# Designing a minibinder for a Lactobacillus lactoylglutathione lyase family protein

This site on a Lactobacillus lactoylglutathione lyase family protein mixes nonpolar side chains with acidic residues and an accessible stretch of strand backbone. A binder has to cover the greasy parts while compensating polar groups for the water they lose.

Target sequence: MTIIALDHFVITVTDLNKSKNFYHEILGLPIVDEQNGFVSLQCGDQLIRLRKKTNGVNAIVAKQLETGVFDFCLQTDQPIKNVIAKYKSNNQEIISGPVEKHGAHGKMTSVYTRDPDGNLVEVCSYE

Starting binder, 64 residues: DEAERIAAYARRVLRENGIKAELRLYEHNGQAYIKIRTKSGKVYDSPAEAPNVEQMLRWIIRNR

The two are predicted to dock like this:
Amino acid sequence: MTIIALDHFVITVTDLNKSKNFYHEILGLPIVDEQNGFVSLQCGDQLIRLRKKTNGVNAIVAKQLETGVFDFCLQTDQPIKNVIAKYKSNNQEIISGPVEKHGAHGKMTSVYTRDPDGNLVEVCSYE
Amino acid sequence: DEAERIAAYARRVLRENGIKAELRLYEHNGQAYIKIRTKSGKVYDSPAEAPNVEQMLRWIIRNR
């Protein structure tokens, strides 16, 4: 058996509209599916799914549904200065960066922010 | 206008791939967006910018 790629992951959110504003409007990820309490965003060949926090006992969900626990990096094809400008124009706080780091494709430049639920979101640019 | 050029491109790509859909160009909070509703009822939405729309169109074609 061989795993060949990340297919998708789910971010539990407290306010779906605020999270849509961050991921869809600020970060520009296309919406490819939207249902009550659930939004699928395209990120390259993967999906990021936003799921409104619920307390249902019958749901197939993570064992502990806490907000603010994610730490992940999204890659942009733009210079990092364009990300910084987009964040500033949207009053999105930059908590760190620009900083040089090493990612999946080698040396990259990153900036960090938090999504509406406090998850750490890094955006990186190579070269 | 660039958003209109991107919308026209998206309409052409959908047509050329035999995908029956309605496409609406709209503005929200000073940013242009493209919304696509396919005949099957699937709804897609992207900033009206070339890289974003191209990525979304590839997804639509792959998942039709």
């Amino acid at each position: 058996m061989t795993i060949i790629a990340l297919d998708h992951f789910v971010i539990t959110v407290t306010d779906l509209n605020k999270s849509k504003n961050f991921y869809h409007e600020i970060l520009g990820l296309p919406i490819v599916d939207e249902q009550n309490g659930f939004v699928s965003l395209q990120c390259g060949d993967q999906l990021i799914r936003l799921r409104k926090k619920t307390n249902g006992v019958n749901a197939i969900v993570a064992k502990q549904l806490e907000t603010g626990v994610f730490d992940f990096c999204l890659q942009t094809d733009q210079p990092i200065k364009n990300v910084i400008a987009k964040y500033k124009s949207n009053n999105q706080e930059i908590i760190s960066g620009p900083v040089e780091k090493h990612g999946a494709h080698g040396k990259m430049t990153s900036v960090y922010t938090r999504d509406p639920d406090g998850n750490l979101v890094e955006v990186c640019s190579y070269e | 206008d660039e958003a209109e050029r991107i919308a026209a491109y998206a309409r052409r790509v959908l047509r050329e791939n035999g995908i029956k859909a309605e496409l609406r160009l709209y503005e929200h909070n000073g940013q242009a967006y493209i919304k696509i509703r396919t005949k099957s009822g699937k709804v897609y939405d992207s900033p009206a910018e070339a890289p974003n729309v191209e990525q979304m169109l590839r997804w639509i074609i792959r998942n039709r």

Every structure and binding outcome here is predicted by computation, not measured. Each round mutates the template, meaning the best design so far. Residues belong to the binder unless marked as the target's.

## Strand 3 and helix 2

Problem 1. What do S46L and Q55R do together?

Solution. They are predicted to weaken binding, so the template stays. On strand 3, L46 rests against target P30 as serine does. On helix 2, R55 keeps target Q42 and adds target G44. However, hydrogen bonds from D45 to target H24 and from N52 to target G28 disappear, perhaps because added bulk shifts the binder.

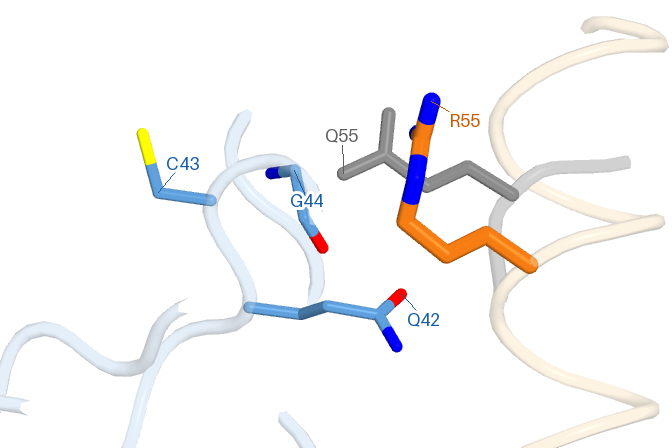
Q55R near target Q42 and G44, with the old side chain gray, the new one orange and target residues blue. These views use one predicted model apiece and draw its polar contacts as dashes; the text goes by what most predictions agree on, which may be fewer bonds.

Problem 2. How do P51N and Q55K, both in helix 2, fare?

Solution. Predicted binding is essentially unchanged, and neither is adopted. Position 51 still only grazes target D77. K55 gains a salt bridge to target D45 but gives up packing against target Q42, while M56 leaves target P30. Gains and losses may cancel.

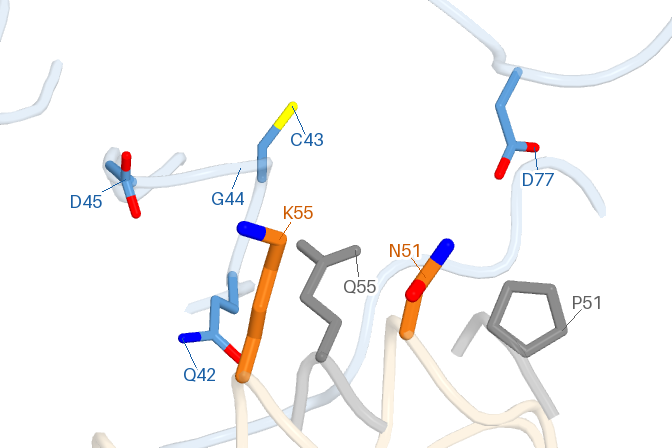
Q55K and P51N with target Q42, D45 and D77.

## The sheet and its adjoining loop

Problem 3. What follows from N29K with Y33F?

Solution. The pair is predicted to strengthen binding and enters the template. Where loop residue N29 hardly reaches target E25, lysine forms a salt bridge with it and a hydrogen bond to target N21. On strand 2, F33 preserves tyrosine's packing against target H24 and E25. The new charge pair is a plausible explanation, though neither mutation is tested alone.

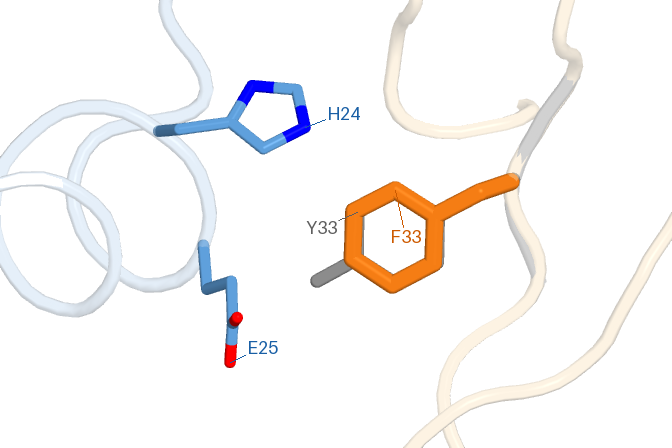
Y33F beside target H24 and E25.

Problem 4. What happens with Y44F and D45F on strand 3?

Solution. Modelled binding weakens, and both are dropped. F44 still covers target V32. F45 retains the backbone hydrogen bond to target I31 and packs there, but loses aspartate's hydrogen bond and packing with target H24. The salt bridge from R62 to target D45 also goes.

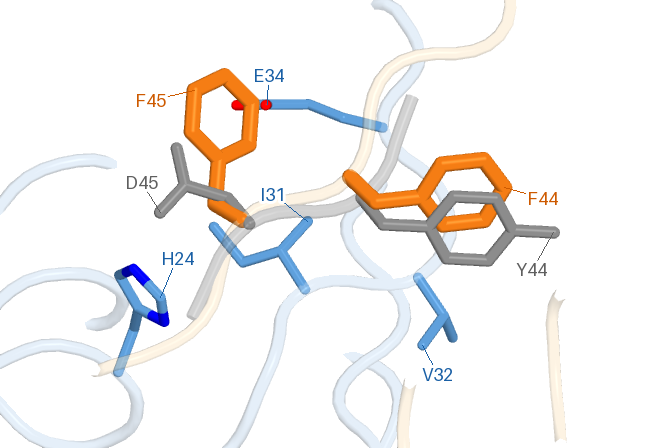
D45F and Y44F with target H24, I31 and V32.

Problem 5. How does the template respond to F33Y and S46T?

Solution. These mutations are predicted to weaken binding and are set aside. Y33 packs against target H24 but no longer target E25, while T46 stays on target P30. D45 loses its hydrogen bond to target H24, and R62 its salt bridge. Either the added hydroxyl or threonine's branch could disturb the fit.

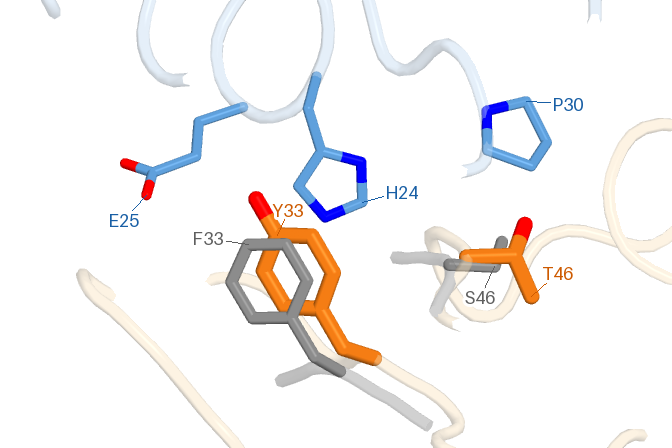
F33Y and S46T near target H24, E25 and P30.

Problem 6. What do Y44F, D45S and S46V do?

Solution. They are predicted to weaken binding greatly, leaving the template unchanged. No reliable bound arrangement emerges. The original residues meet target V32, H24, I31 and P30. Serine may be too short to reach the histidine, and valine may crowd the proline.

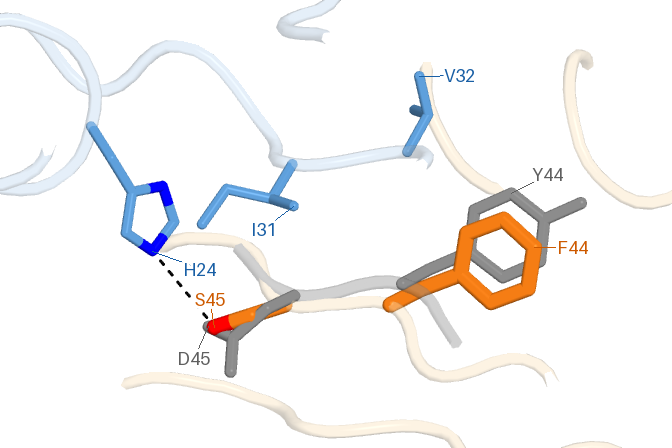
D45S and Y44F with target H24, I31 and V32.

## Around target P30 and V32

Problem 7. What is the effect of S46K with Q55R?

Solution. Predicted binding falls sharply, and the pair is discarded. The binder cannot be placed with confidence. S46 normally sits against target P30 and Q55 against target Q42; a long, charged lysine plausibly suits that nonpolar proline ring poorly.

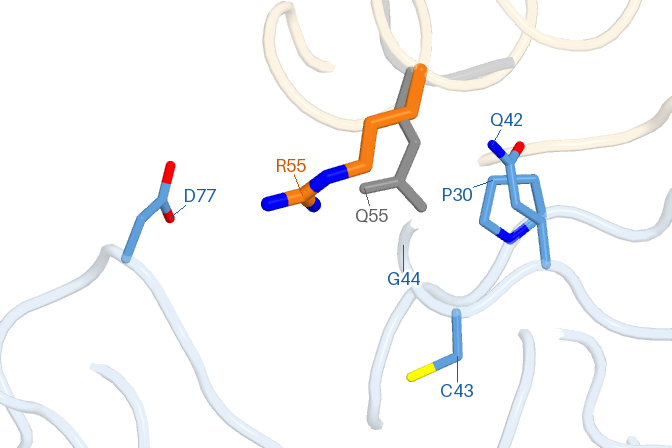
Q55R overlaid on the template's pose, near target P30, Q42 and G44.

Problem 8. How do F33N, D45L and W59Q fare?

Solution. The trio is predicted to weaken binding severely and is not kept. In the template, W59 on helix 2 spans target V32, Q42 and L47, while F33 and D45 both meet target H24. The variant's contacts are uncertain, but losing two aromatic rings and a hydrogen-bonding side chain probably strips both patches.

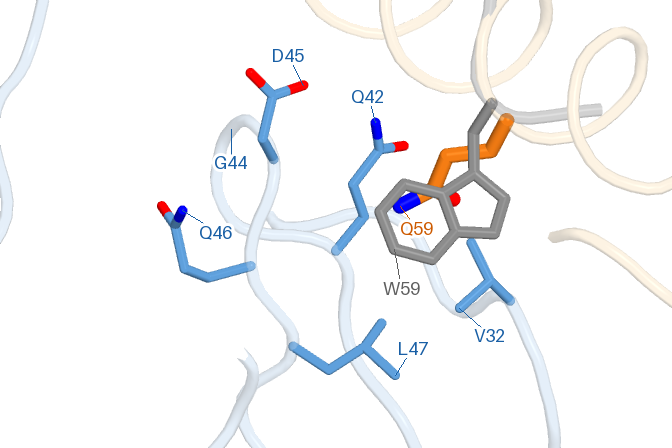
W59Q overlaid on the template's pose, near target V32, Q42 and L47.

Problem 9. What about Y44E with W59M?

Solution. Much weaker binding is predicted, so the template stands. Both original rings cover target V32, and the variant finds no dependable placement. Glutamate brings charge to a greasy patch, and methionine, although nonpolar, probably cannot replace tryptophan's broad face.

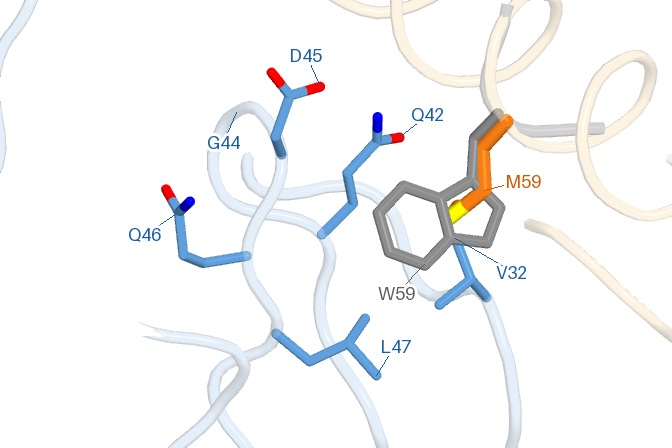
W59M overlaid on the template's pose, near target V32, Q42 and L47.

Problem 10. What do S46E and P47G do?

Solution. They are predicted to weaken binding markedly and are dropped. S46 and P47 ordinarily lie against target P30 and G28, respectively. With no trustworthy complex to inspect, one can only infer that glutamate is costly to bury or that glycine removes packing and loosens the strand.

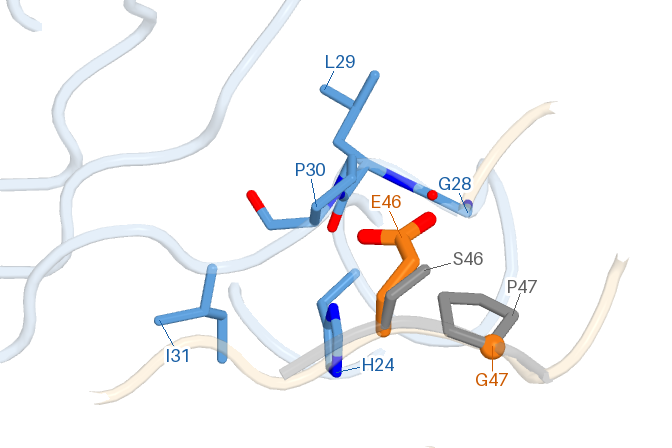
S46E and P47G overlaid on the template's pose, near target G28 and P30.

Problem 11. What follows from K29E and S46M?

Solution. Expected binding is far weaker, and neither is retained. The binding geometry is unresolved. Glutamate cannot reproduce lysine's salt bridge to target E25 and may repel it, while methionine asks for more room than serine at target P30.

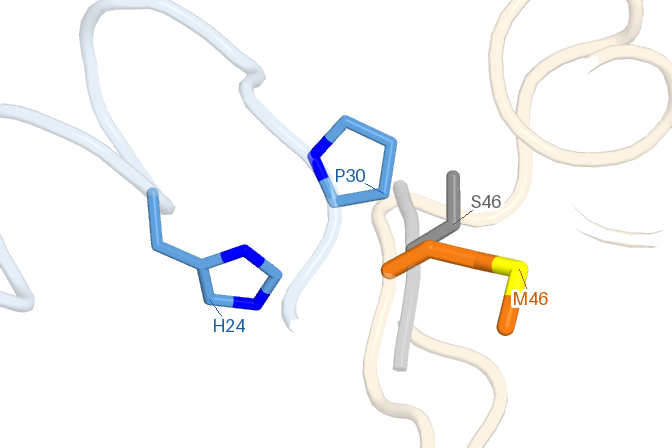
S46M beside target H24 and P30.

## The contacts of strand 2 and helix 2

Problem 12. How do F33N and P51R fare?

Solution. They are predicted to weaken binding, so the template holds. R51 turns a glancing contact with target D77 into packing and a salt bridge. N33, however, only brushes target H24, where phenylalanine covers both it and target E25. The D45 hydrogen bond to target H24 and the R62 salt bridge also vanish, apparently outweighing the gain.

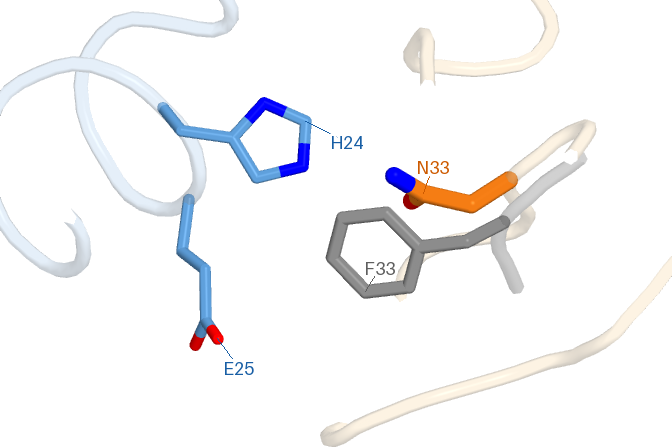
F33N beside target H24 and E25.

Problem 13. What happens with F33M and M56A?

Solution. Computed binding drops steeply, and both are rejected. No convincing complex forms in the model. Methionine lacks the flat ring that lies on target H24 and E25, and alanine probably falls short of target P30, which M56 reaches.

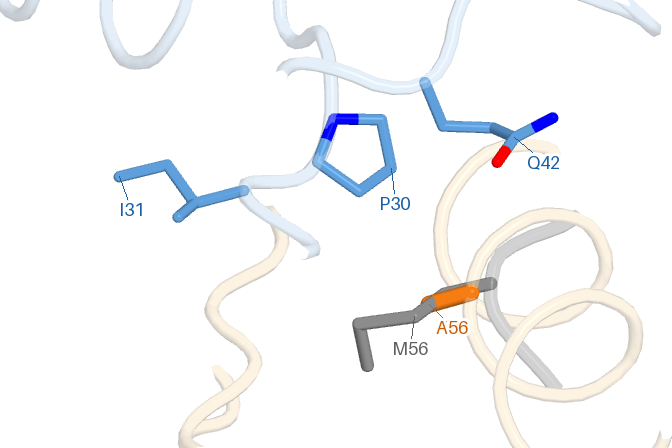
M56A near target P30, I31 and Q42.

Problem 14. What is the effect of F33D with V43I?

Solution. The pair is predicted to weaken binding greatly and is discarded. Its placement is uncertain. V43 on strand 3 only skims target I31, V32 and D33. Replacing the F33 ring with an acid beside target E25 seems the likelier cause, though it is not isolated.

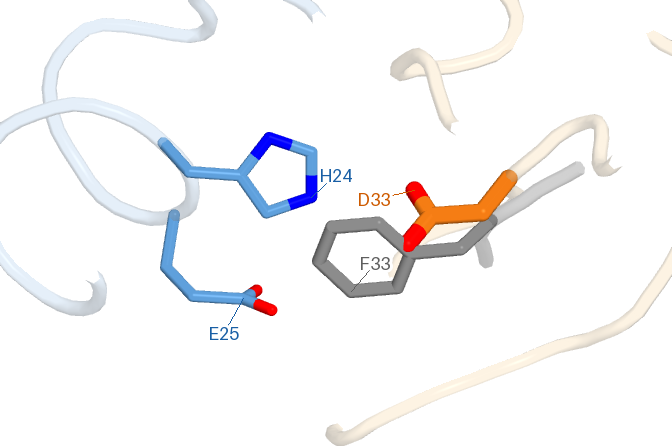
F33D beside target H24 and E25.

Problem 15. What do D45Y and M56I do?

Solution. Weaker binding is predicted, and the template stays. I56 keeps target P30 and adds target V32 and Q42. Y45 holds target I31 but abandons target H24, as F45 does in round 4. This suggests that extra packing does not readily replace the histidine interaction.

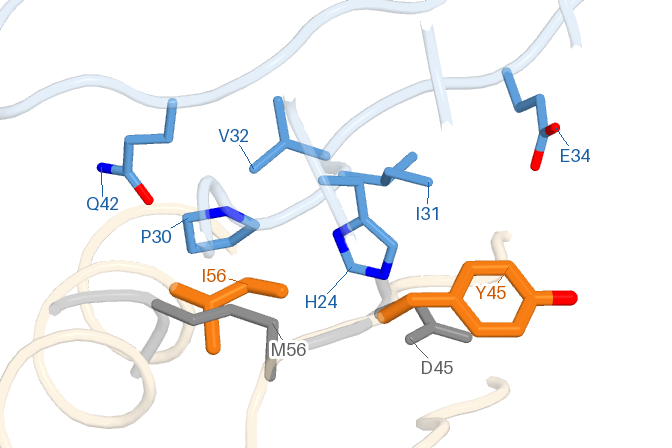
D45Y and M56I with target H24, P30, I31, V32 and Q42.

Problem 16. How do K29Y, N52S and Q55T fare?

Solution. They are predicted to weaken binding severely, and none is kept. The new contacts cannot be assigned reliably. Tyrosine removes the charge that pairs with target E25, and the shorter helix residues may lose their hold on target G28 and Q42.

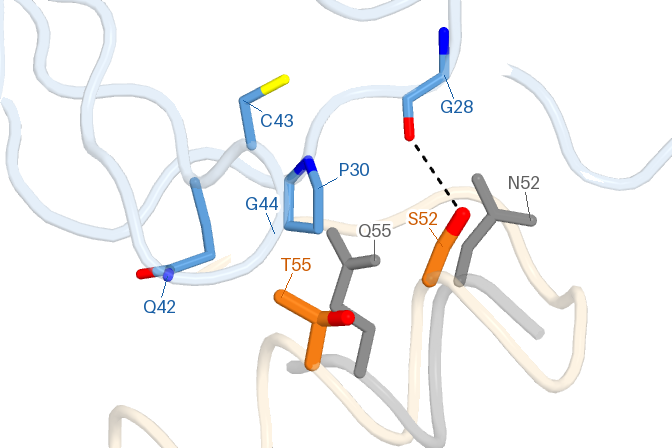
Q55T and N52S near target G28, P30 and Q42.

## The interface and the scaffold behind it

Problem 17. What follows from I6V and R64Q?

Solution. They are predicted to strengthen binding and join the template. Neither position 6 in helix 1 nor position 64 at the chain's end touches the target consistently, before or after. The contacts do not explain this gain.

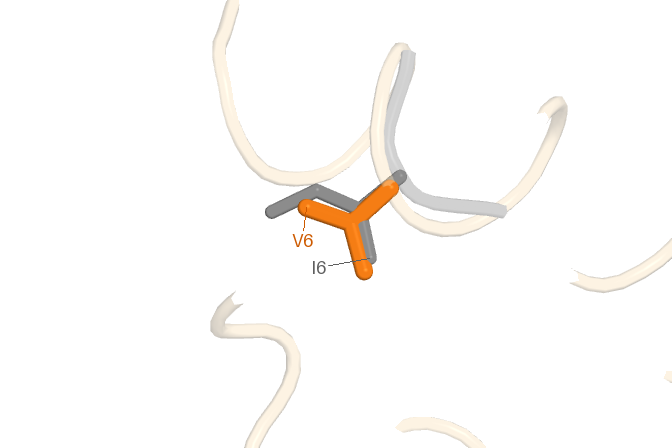
I6V, with no target residue near enough to draw.

Problem 18. What happens with I34V, S46A and N63H?

Solution. Predicted binding strengthens, and all three are carried forward. Positions 34 on strand 2 and 63 on helix 2 make no lasting target contact in either form. A46 sits on target P30 as serine does. A small side chain without a hydroxyl may suit that ring, but alanine cannot take sole credit.

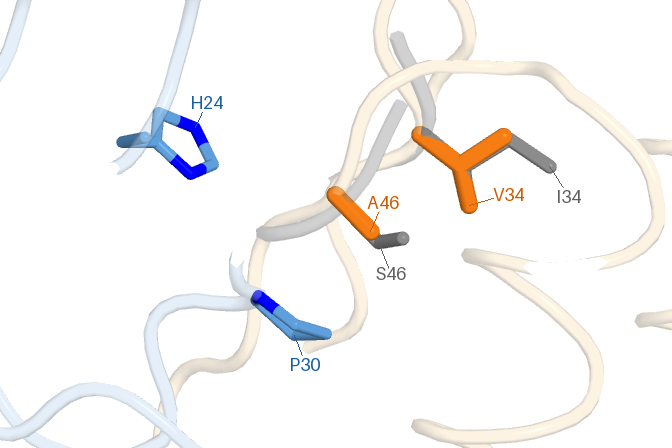
S46A and I34V with target H24 and P30.

Problem 19. What do Y9F, K39P and R62K do?

Solution. They leave predicted binding about level, so the template is retained. Positions 9 in helix 1 and 39 in a loop remain without steady target contacts. K62 loses arginine's salt bridge to target D45, suggesting that this bridge is dispensable or that the other mutations compensate.

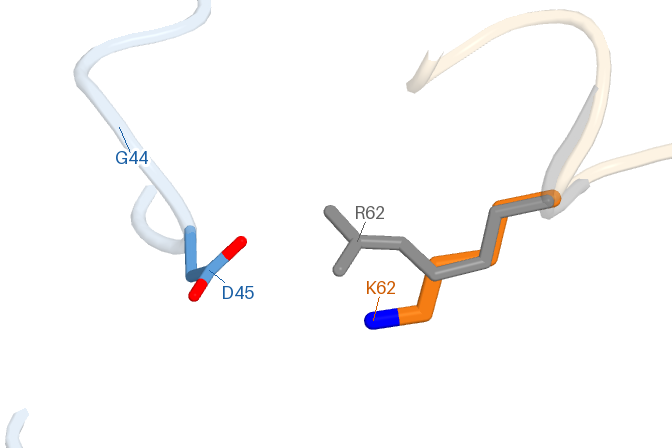
R62K near target G44 and D45.

## The whole interface

The best design carries I6V, N29K, Y33F, I34V, S46A, N63H and R64Q. It is predicted to bind far more strongly than the starting binder, with a confidently modelled interface.

Final sequence: DEAERVAAYARRVLRENGIKAELRLYEHKGQAFVKIRTKSGKVYDAPAEAPNVEQMLRWIIRHQ

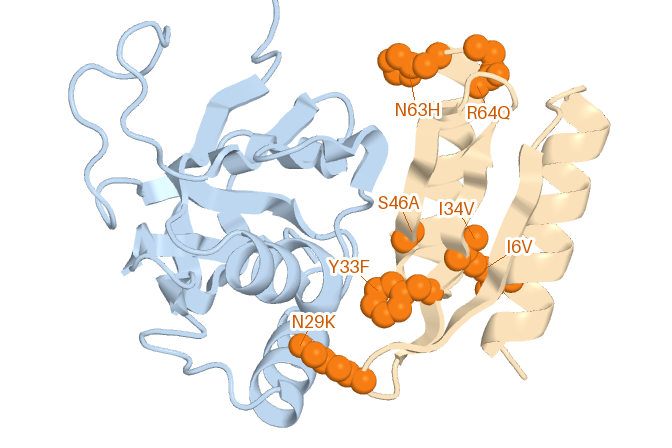
The final complex, with the target pale blue, the binder pale orange and side chains that differ from the start as orange spheres.

Because mutations always come in groups here, preferences at single positions are inferences. At the target's helix, the predictions favor a positive K29 opposite target E25 and an aromatic F33 across target H24 and E25, with H28 and Q31 also hydrogen bonding to that glutamate.

Along strand 3, they favor Y44 over target V32, P47 against target G28, and an aspartate at 45, whose side chain bonds to target H24 while its backbone pairs with target I31. Position 46 does best when small: every variant with something larger than serine there is predicted to bind more weakly.

On helix 2, they favor a broad W59 over target V32 and L47 and a nonpolar M56 on target P30, flanked by polar N52 and Q55 at target G28 and Q42. They argue against acids near target E25, bulk or charge at position 46, losing the rings at 33, 44 and 59, and trading these contacts for an outlying salt bridge.